The starting design was a 90-residue minibinder that lay against its target, a DUF1553 domain-containing protein, mainly through its second and fifth helices and the adjoining loops.

Target sequence: MTAASATRGSNELLFSEILTKVNNAKDKAKKIAVLKQYDHPSLRMIIKGSFDPSIEWDLPEGTPPYMANEAPAGTEHTILKNDAKRLWHFIKGADKNTTKTQKETLFIQMLEGLHQDEAQLILDAKNKKLHRVYKGLSESVVKEAFGWNDLFVKVEQK

Starting design: SEEQIEILKFFPKSDLEEALEYFLEDPDDPEFKDIIEALKEVVAEKPEGDDDVDKAEYQALLKEYKDSNFVPMMLPLFKMMGFAPPALQQ

Predicted complex (target, then binder):
Amino acid sequence: MTAASATRGSNELLFSEILTKVNNAKDKAKKIAVLKQYDHPSLRMIIKGSFDPSIEWDLPEGTPPYMANEAPAGTEHTILKNDAKRLWHFIKGADKNTTKTQKETLFIQMLEGLHQDEAQLILDAKNKKLHRVYKGLSESVVKEAFGWNDLFVKVEQK
Amino acid sequence: SEEQIEILKFFPKSDLEEALEYFLEDPDDPEFKDIIEALKEVVAEKPEGDDDVDKAEYQALLKEYKDSNFVPMMLPLFKMMGFAPPALQQ
């Protein structure tokens, strides 16, 4: 039994659970529908961070040495929905008051506070490979779902 | 702060409203308190459909404030959210 599964309804899915639904959806239209159903600025930030080449992560490539939180979902200290607004610290050219070593420590602390699947999700985004991890999570799917142009920016029409 | 307000005026009102709603999910977070207050001020004063912005003027403001706390912090965050002034949406 997992406490997280028992205490969260379908509208409180972890981002890793949302992207698993995208992975398992039968076709492009259904994948887009899942992304639109769970659209949130935090989810968009993480996906954009994986797809947009103009976003460069100021972190070492690969996987840092962190202790994965293997406890059941819902027992973790934090979730990506809440942490995404703090990802700006890890973007190249941002947060000039934090040294590279401090950024690595902060990132590891974030990973260790997340459920292990959430931590793996942000690692895959940082390494620019969400499209390889989740079947059919393509550039065209995410742009259509979120209304992004070729610069990954929302376009407003009058 | 005044630099925040001056720069935020270049963003579409709908983007500013979405950003404000997002940060208000945790209104007591000390890291975002200043941007919340700036967003409230700009959203309250910005007319609907005020999308005609001067790209050169915006770029000049970014250059003027490149070493402020706002430009290296909030602009990367807005970029991650997918927000940009209309002049940069082309």

On helix 2, the binder's Tyr22 sat among the target's His40, Pro41, Met45 and Lys85, while nearby acidic side chains paired with the target's Arg44, Lys85, Arg86 and Lys154. Helix 5 laid Met73, Leu77, Met80 and Met81 across a surface that included the target's Met45, Leu87, Trp88 and Ile91. All structures and binding changes described here were computed, and none was checked by experiment. Each mutant was built from and compared with the working design, the best one up to that point.

The first mutant changed phenylalanine 32 to leucine and alanine 84 to glycine, and was predicted to bind worse. Leu32 still rested against the target's Lys85, but Gly84 lost alanine's contact with the target's Val153, and the binder's Asp26 no longer formed a salt bridge with Lys85. Either substitution could have been responsible, and neither was kept.

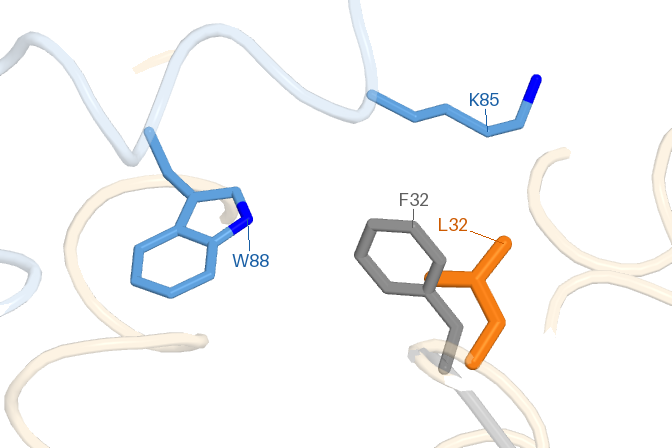
Phenylalanine 32 to leucine near the target's Lys85 and Trp88, with the old side chain gray, the new one orange and target residues blue. Here and below, any dashes link polar atoms that lie close in one sampled model; the text counts only contacts that most of the models share.

Changing glutamate 25 to glycine together with leucine 77 to aspartate was predicted to weaken binding greatly. Gly25 gave up a hydrogen bond to the target's His40. Leu77 had lain against the target's Met45 and Lys85, whereas Asp77 put a charge against Met45 and Trp88. Shielding a carboxylate from water is costly, and glycine tends to loosen helices, so both may have contributed. The pair was dropped.

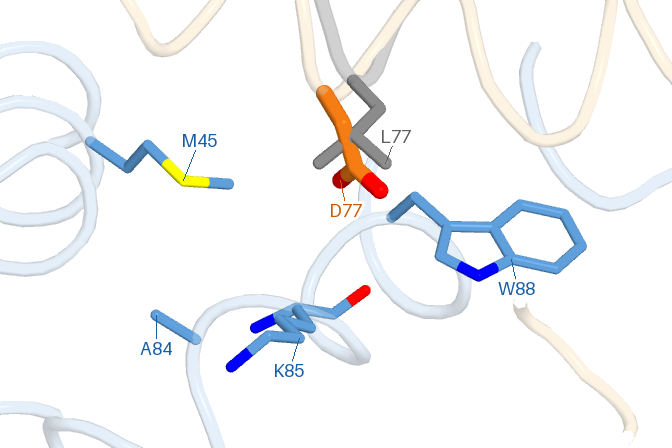
Leucine 77 to aspartate, with the target's Met45, Ala84, Lys85 and Trp88.

Aspartate 26 to asparagine left predicted binding about the same. The salt bridge to the target's Lys85 became a hydrogen bond, and the binder's Glu25 took up a salt bridge with that lysine. A neighbouring acid could apparently cover for the missing charge. The working design kept its aspartate.

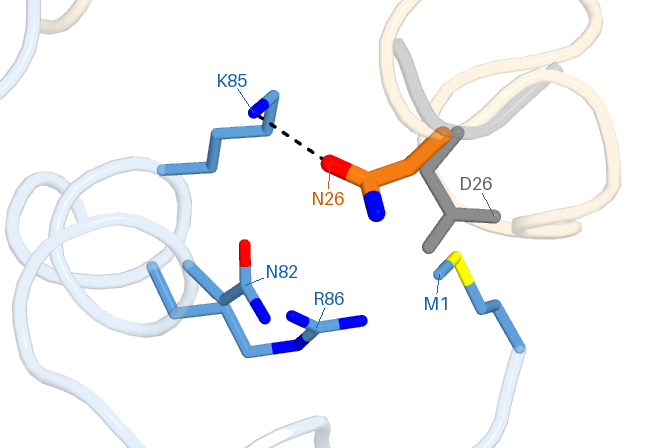
Aspartate 26 to asparagine, with the target's Lys85 and Arg86 among the residues drawn.

For tyrosine 22 to asparagine, the predicted effect was negative. Asn22 kept the contact with the target's Pro41 and the hydrogen bond to Ser42, but no longer reached His40, Met45 or Lys85. A short amide could supply a polar group without the broad face of a ring, which probably explained the loss. Tyrosine stayed.

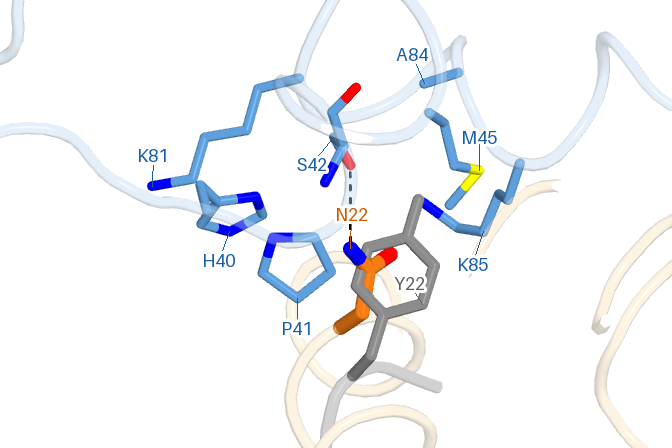
Tyrosine 22 to asparagine, with target residues including His40, Pro41, Ser42, Met45 and Lys85.

Glutamate 18 to glutamine made no appreciable difference to predicted binding. Glu18 had formed salt bridges with the target's Arg44 and Lys154, while Gln18 only grazed Arg44. Charge pairs exposed to water often yield little net benefit, which may have been the case here. The substitution was not adopted.

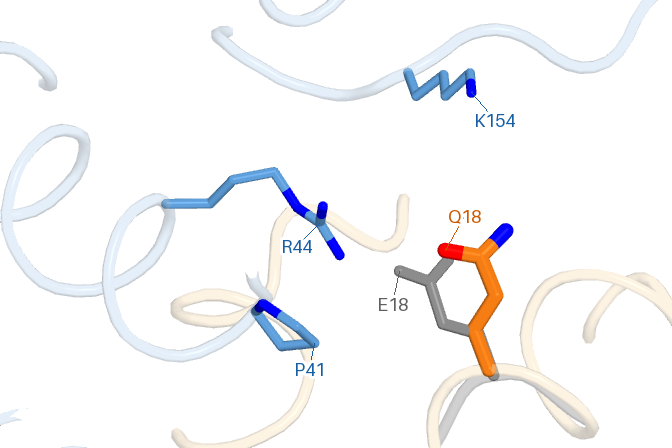
Glutamate 18 to glutamine beside the target's Pro41, Arg44 and Lys154.

Tyrosine 22 to tryptophan was predicted to destabilize the complex. The larger ring still met the target's Pro41, Met45 and Lys85 and hydrogen-bonded to Ser42. However, it lost His40 and the side-chain hydrogen bond to the Lys85 backbone, and the binder's Met81 came away from Met45. The site seemed to favor tyrosine's particular shape and hydroxyl over aromatic bulk alone, and tyrosine was retained.

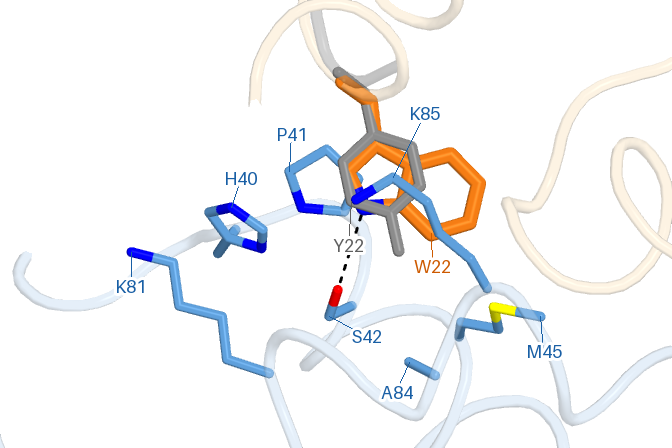
Tyrosine 22 to tryptophan amid the target's His40, Pro41, Ser42, Met45 and Lys85.

With methionine 73 changed to phenylalanine, predicted binding was essentially unchanged. Both side chains leaned on the target's Trp88, suggesting that either a flexible or an aromatic nonpolar group could cover this part of its ring. Methionine remained in the working design.

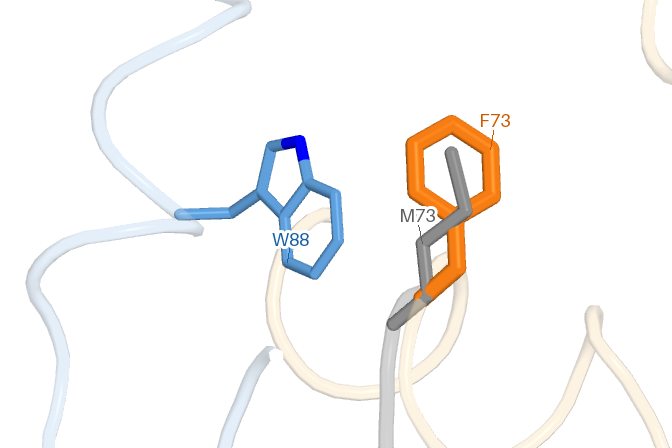
Methionine 73 to phenylalanine next to the target's Trp88.

The mutant changing methionine 80 to glutamine was predicted to bind worse. Met80 had nestled among the target's Met45, Leu87 and Ile91, and Gln80 held on to Met45 alone. The two side chains are similar in length, so the likely problem was a polar amide in nonpolar surroundings. It was set aside.

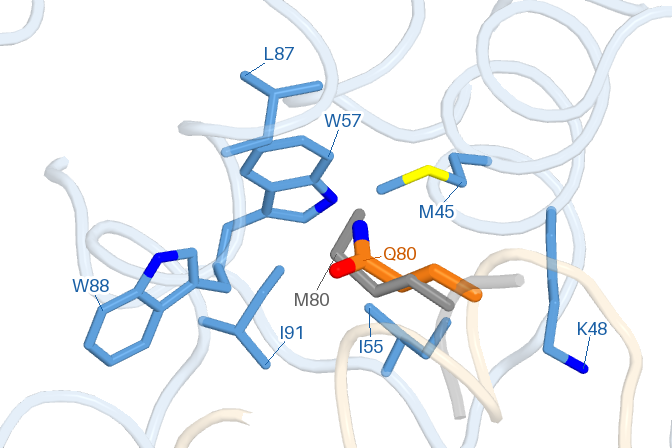
Methionine 80 to glutamine, with target residues including Met45, Leu87, Trp88 and Ile91.

Lysine 79 to asparagine was predicted to strengthen binding. Lys79 had hydrogen-bonded to the target's Ser54, whereas Asn79 engaged the target's Lys48 through both side chain and backbone. The backbone of the binder's Met81 also gained a hydrogen bond to the target's Arg44, and the binder's Phe83 settled against Lys154. Removing a positive charge near Lys48 plausibly let this end of the helix sit more snugly. This mutant became the working design.

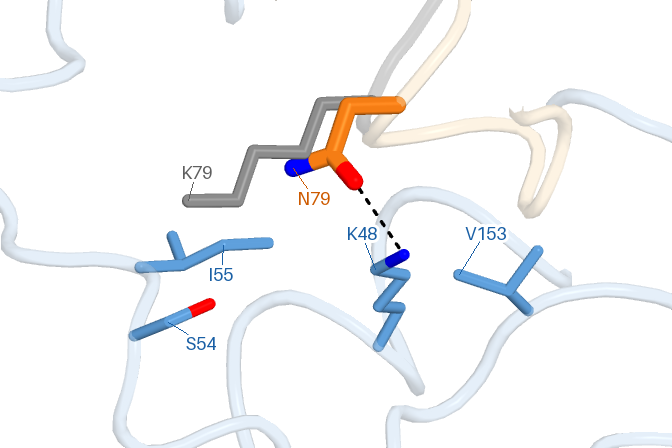
Lysine 79 to asparagine, with the target's Lys48, Ser54, Ile55 and Val153.

Leucine 77 to serine had a strongly negative predicted effect. In the working design, Leu77 lay against the target's Lys85 and Trp88, but Ser77 made only a glancing contact with Pro41. The binder shifted on the target, and its Asp15 and Glu18 lost their salt bridges to Lys154. The leucine's nonpolar bulk appeared to help hold the whole binder in position, and it was kept.

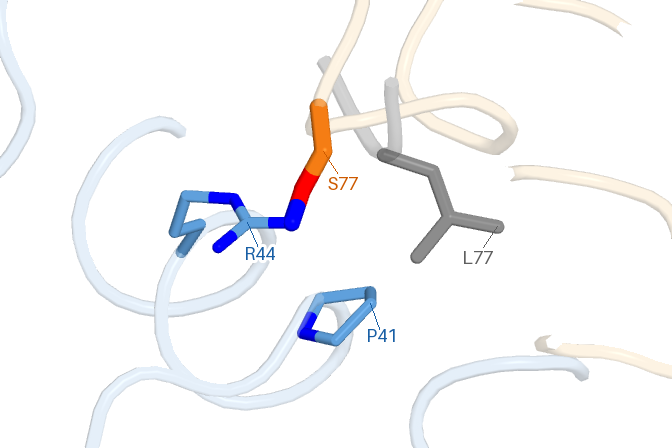
Leucine 77 to serine near the target's Pro41 and Arg44, with the old binder overlaid on the new pose.

Changing tyrosine 22 to glutamine was predicted to weaken binding sharply. Like asparagine, Gln22 retained only the target's Pro41 and Ser42. The hydrogen bonds from the binder's Asn79 side chain to the target's Lys48, and from the binder's Met81 backbone to Arg44, also disappeared. A longer amide was evidently no replacement for the ring, and the mutant was discarded.

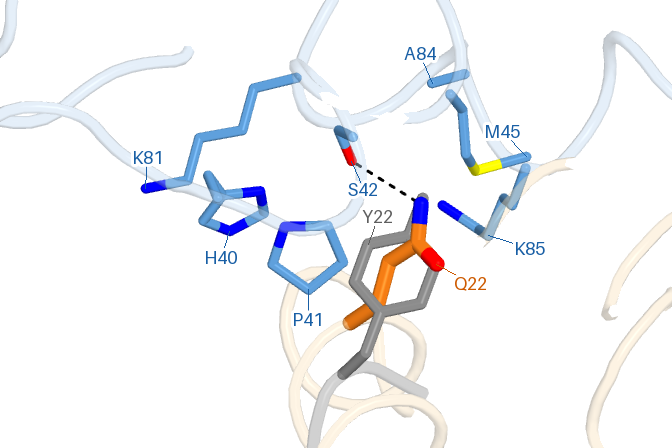
Tyrosine 22 to glutamine, with the target's His40, Pro41, Ser42, Met45 and Lys85 among those shown.

Proline 76 to histidine was predicted to stabilize the complex. Proline had touched the target's Ala94, and histidine extended that contact to Gly93, while the binder's Glu31 and Phe32 closed in on the target's Trp88. Better coverage of the target loop may have helped, as may removing a proline from a helix. His76 joined Asn79 in the working design.

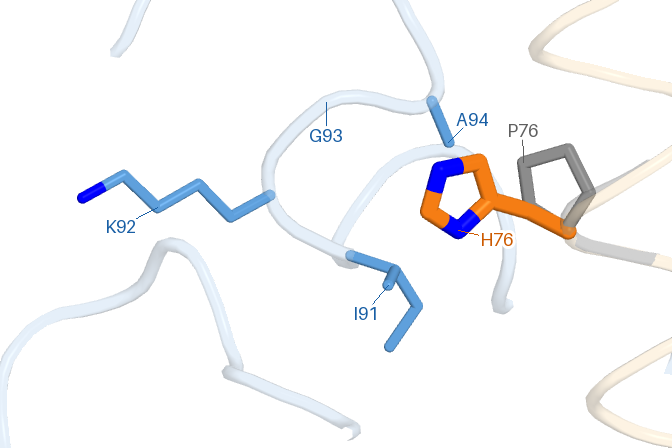
Proline 76 to histidine beside the target loop from Ile91 to Ala94.

The mutant with leucine 77 changed to tryptophan was predicted to bind much worse. Trp77 touched the target's Trp88 and hydrogen-bonded to the Lys85 backbone, but the binder's Tyr22 lost its own bond to that backbone, and the binder's Met80 lost contact with the target's Leu87. The big ring probably crowded its neighbours. Together with the serine and aspartate mutants, this pointed to a site suited to a medium-sized nonpolar side chain, and leucine stayed.

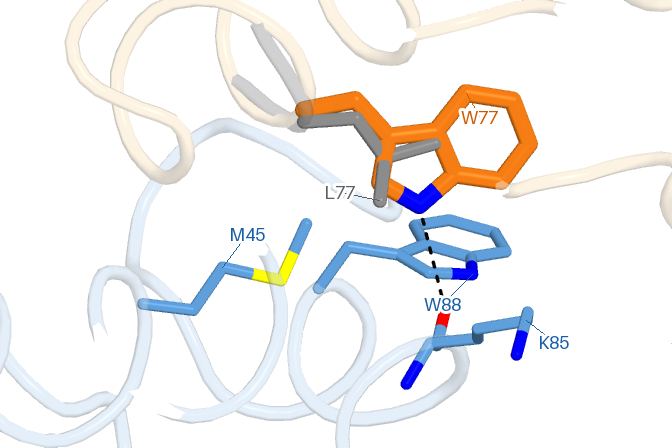
Leucine 77 to tryptophan among the target's Met45, Lys85 and Trp88.

For proline 12 to arginine combined with proline 72 to asparagine, the predicted effect was positive. Arg12 lay against the target's Glu156, as proline had, and Asn72 likewise only skimmed Gly93, Ala94 and Lys96. The binder's Asn69 gained a hydrogen bond to the target's Lys96 backbone, although some contacts with Trp88 and Gly93 were lost. A positive charge near Glu156 or a less constrained backbone might have helped, but the contacts did not clearly explain the gain, and neither substitution could be credited alone. Both entered the working design.

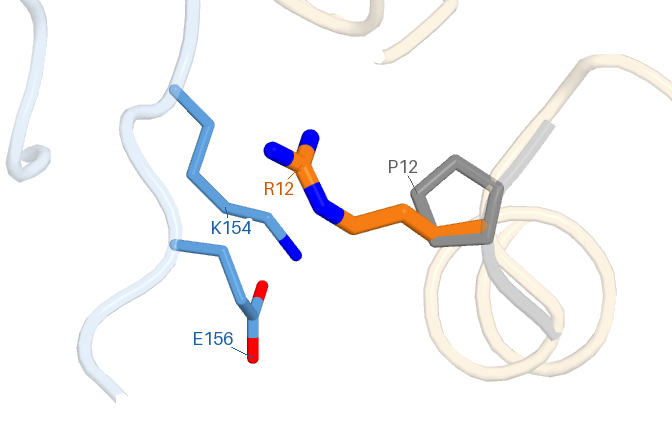
Proline 12 to arginine near the target's Lys154 and Glu156.

Glutamate 18 to leucine, paired with asparagine 79 to valine, was predicted to weaken binding. Leu18 traded the salt bridge with the target's Arg44 for contact with Pro41. Val79 lost the hydrogen bonds to the target's Lys48, and the binder's Met81 lost its bond to Arg44. Since glutamine had been tolerated at 18, suspicion fell more on the valine, though neither substitution was tested alone. Both were left behind.

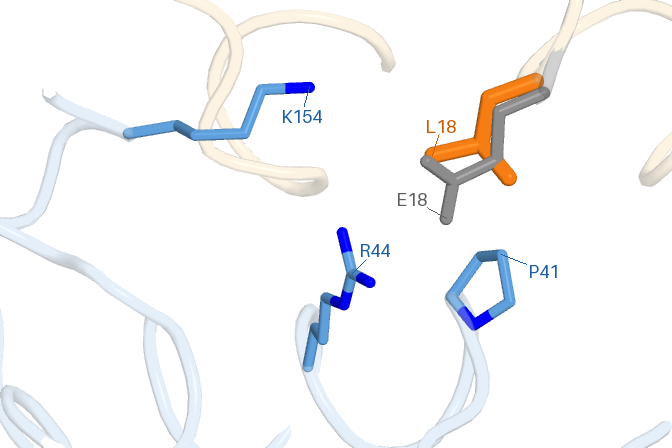
Glutamate 18 to leucine, with the target's Pro41, Arg44 and Lys154.

Changing glutamate 31 to lysine and aspartate 67 to serine was predicted to destabilize the complex. Glu31 had paired with the target's Arg86 and hydrogen-bonded to Trp88 and His89, and Asp67 had paired with the target's Lys96. Neither replacement made a lasting contact. Removing two acids from opposite a basic surface, and making one of them positive, was the likely cause, though their shares could not be separated. The acids were retained.

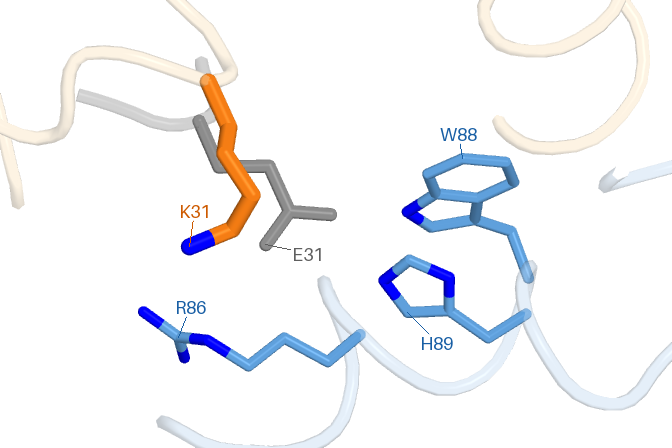
Glutamate 31 to lysine near the target's Arg86, Trp88 and His89.

Histidine 76 to arginine had a roughly neutral predicted effect. Arg76 kept the contact with the target's Ala94 and also reached Trp88 and Ile91, but the binder's Asn79 lost its side-chain hydrogen bond to Lys48. These changes may have offset each other, and histidine stayed.

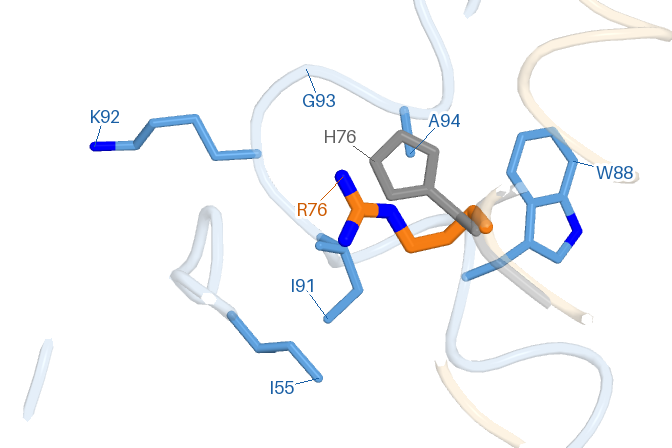
Histidine 76 to arginine, with target residues including Trp88, Ile91 and Ala94.

The best design overall therefore carried lysine 79 to asparagine, proline 76 to histidine, proline 12 to arginine and proline 72 to asparagine. It was predicted to bind far better than the starting design, with a confidently modelled interface.

Final design: SEEQIEILKFFRKSDLEEALEYFLEDPDDPEFKDIIEALKEVVAEKPEGDDDVDKAEYQALLKEYKDSNFVNMMLHLFNMMGFAPPALQQ

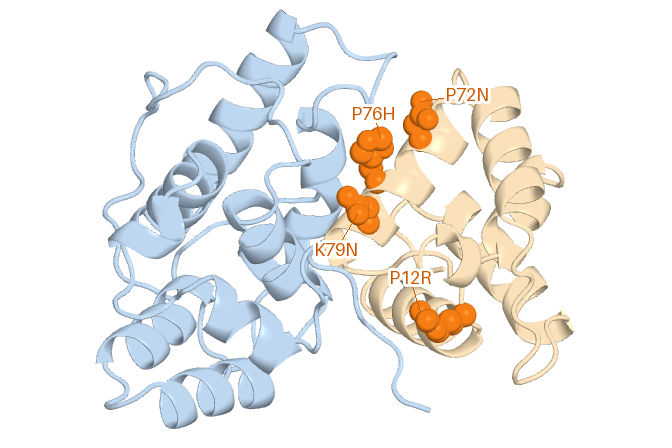
The final complex, with the target pale blue, the binder pale orange and side chains that differ from the start shown as orange spheres.

For this target, the predictions favored a closely fitted core at binder positions 22, 77 and 80. Tyrosine at 22 spanned the target's His40, Pro41, Met45 and Lys85 while hydrogen-bonding to Ser42 and the Lys85 backbone. Leucine at 77 fitted against the target's Lys85 and Trp88, and methionine at 80 filled the nonpolar patch around Met45, Leu87 and Ile91. They disfavored polar replacements at all three positions, and tryptophan at 22 or 77.

Around that core, the predictions favored a neutral hydrogen-bonding side chain, asparagine, at 79 facing the target's Lys48, and histidine or arginine in place of proline at 76. Arg12 with Asn72 was favored as a pair, as was keeping the acids at 31 and 67 opposite the target's Arg86 and Lys96. There was more latitude at 18 and 26, where either acid could become its amide, and at 73, where methionine and phenylalanine served about equally well.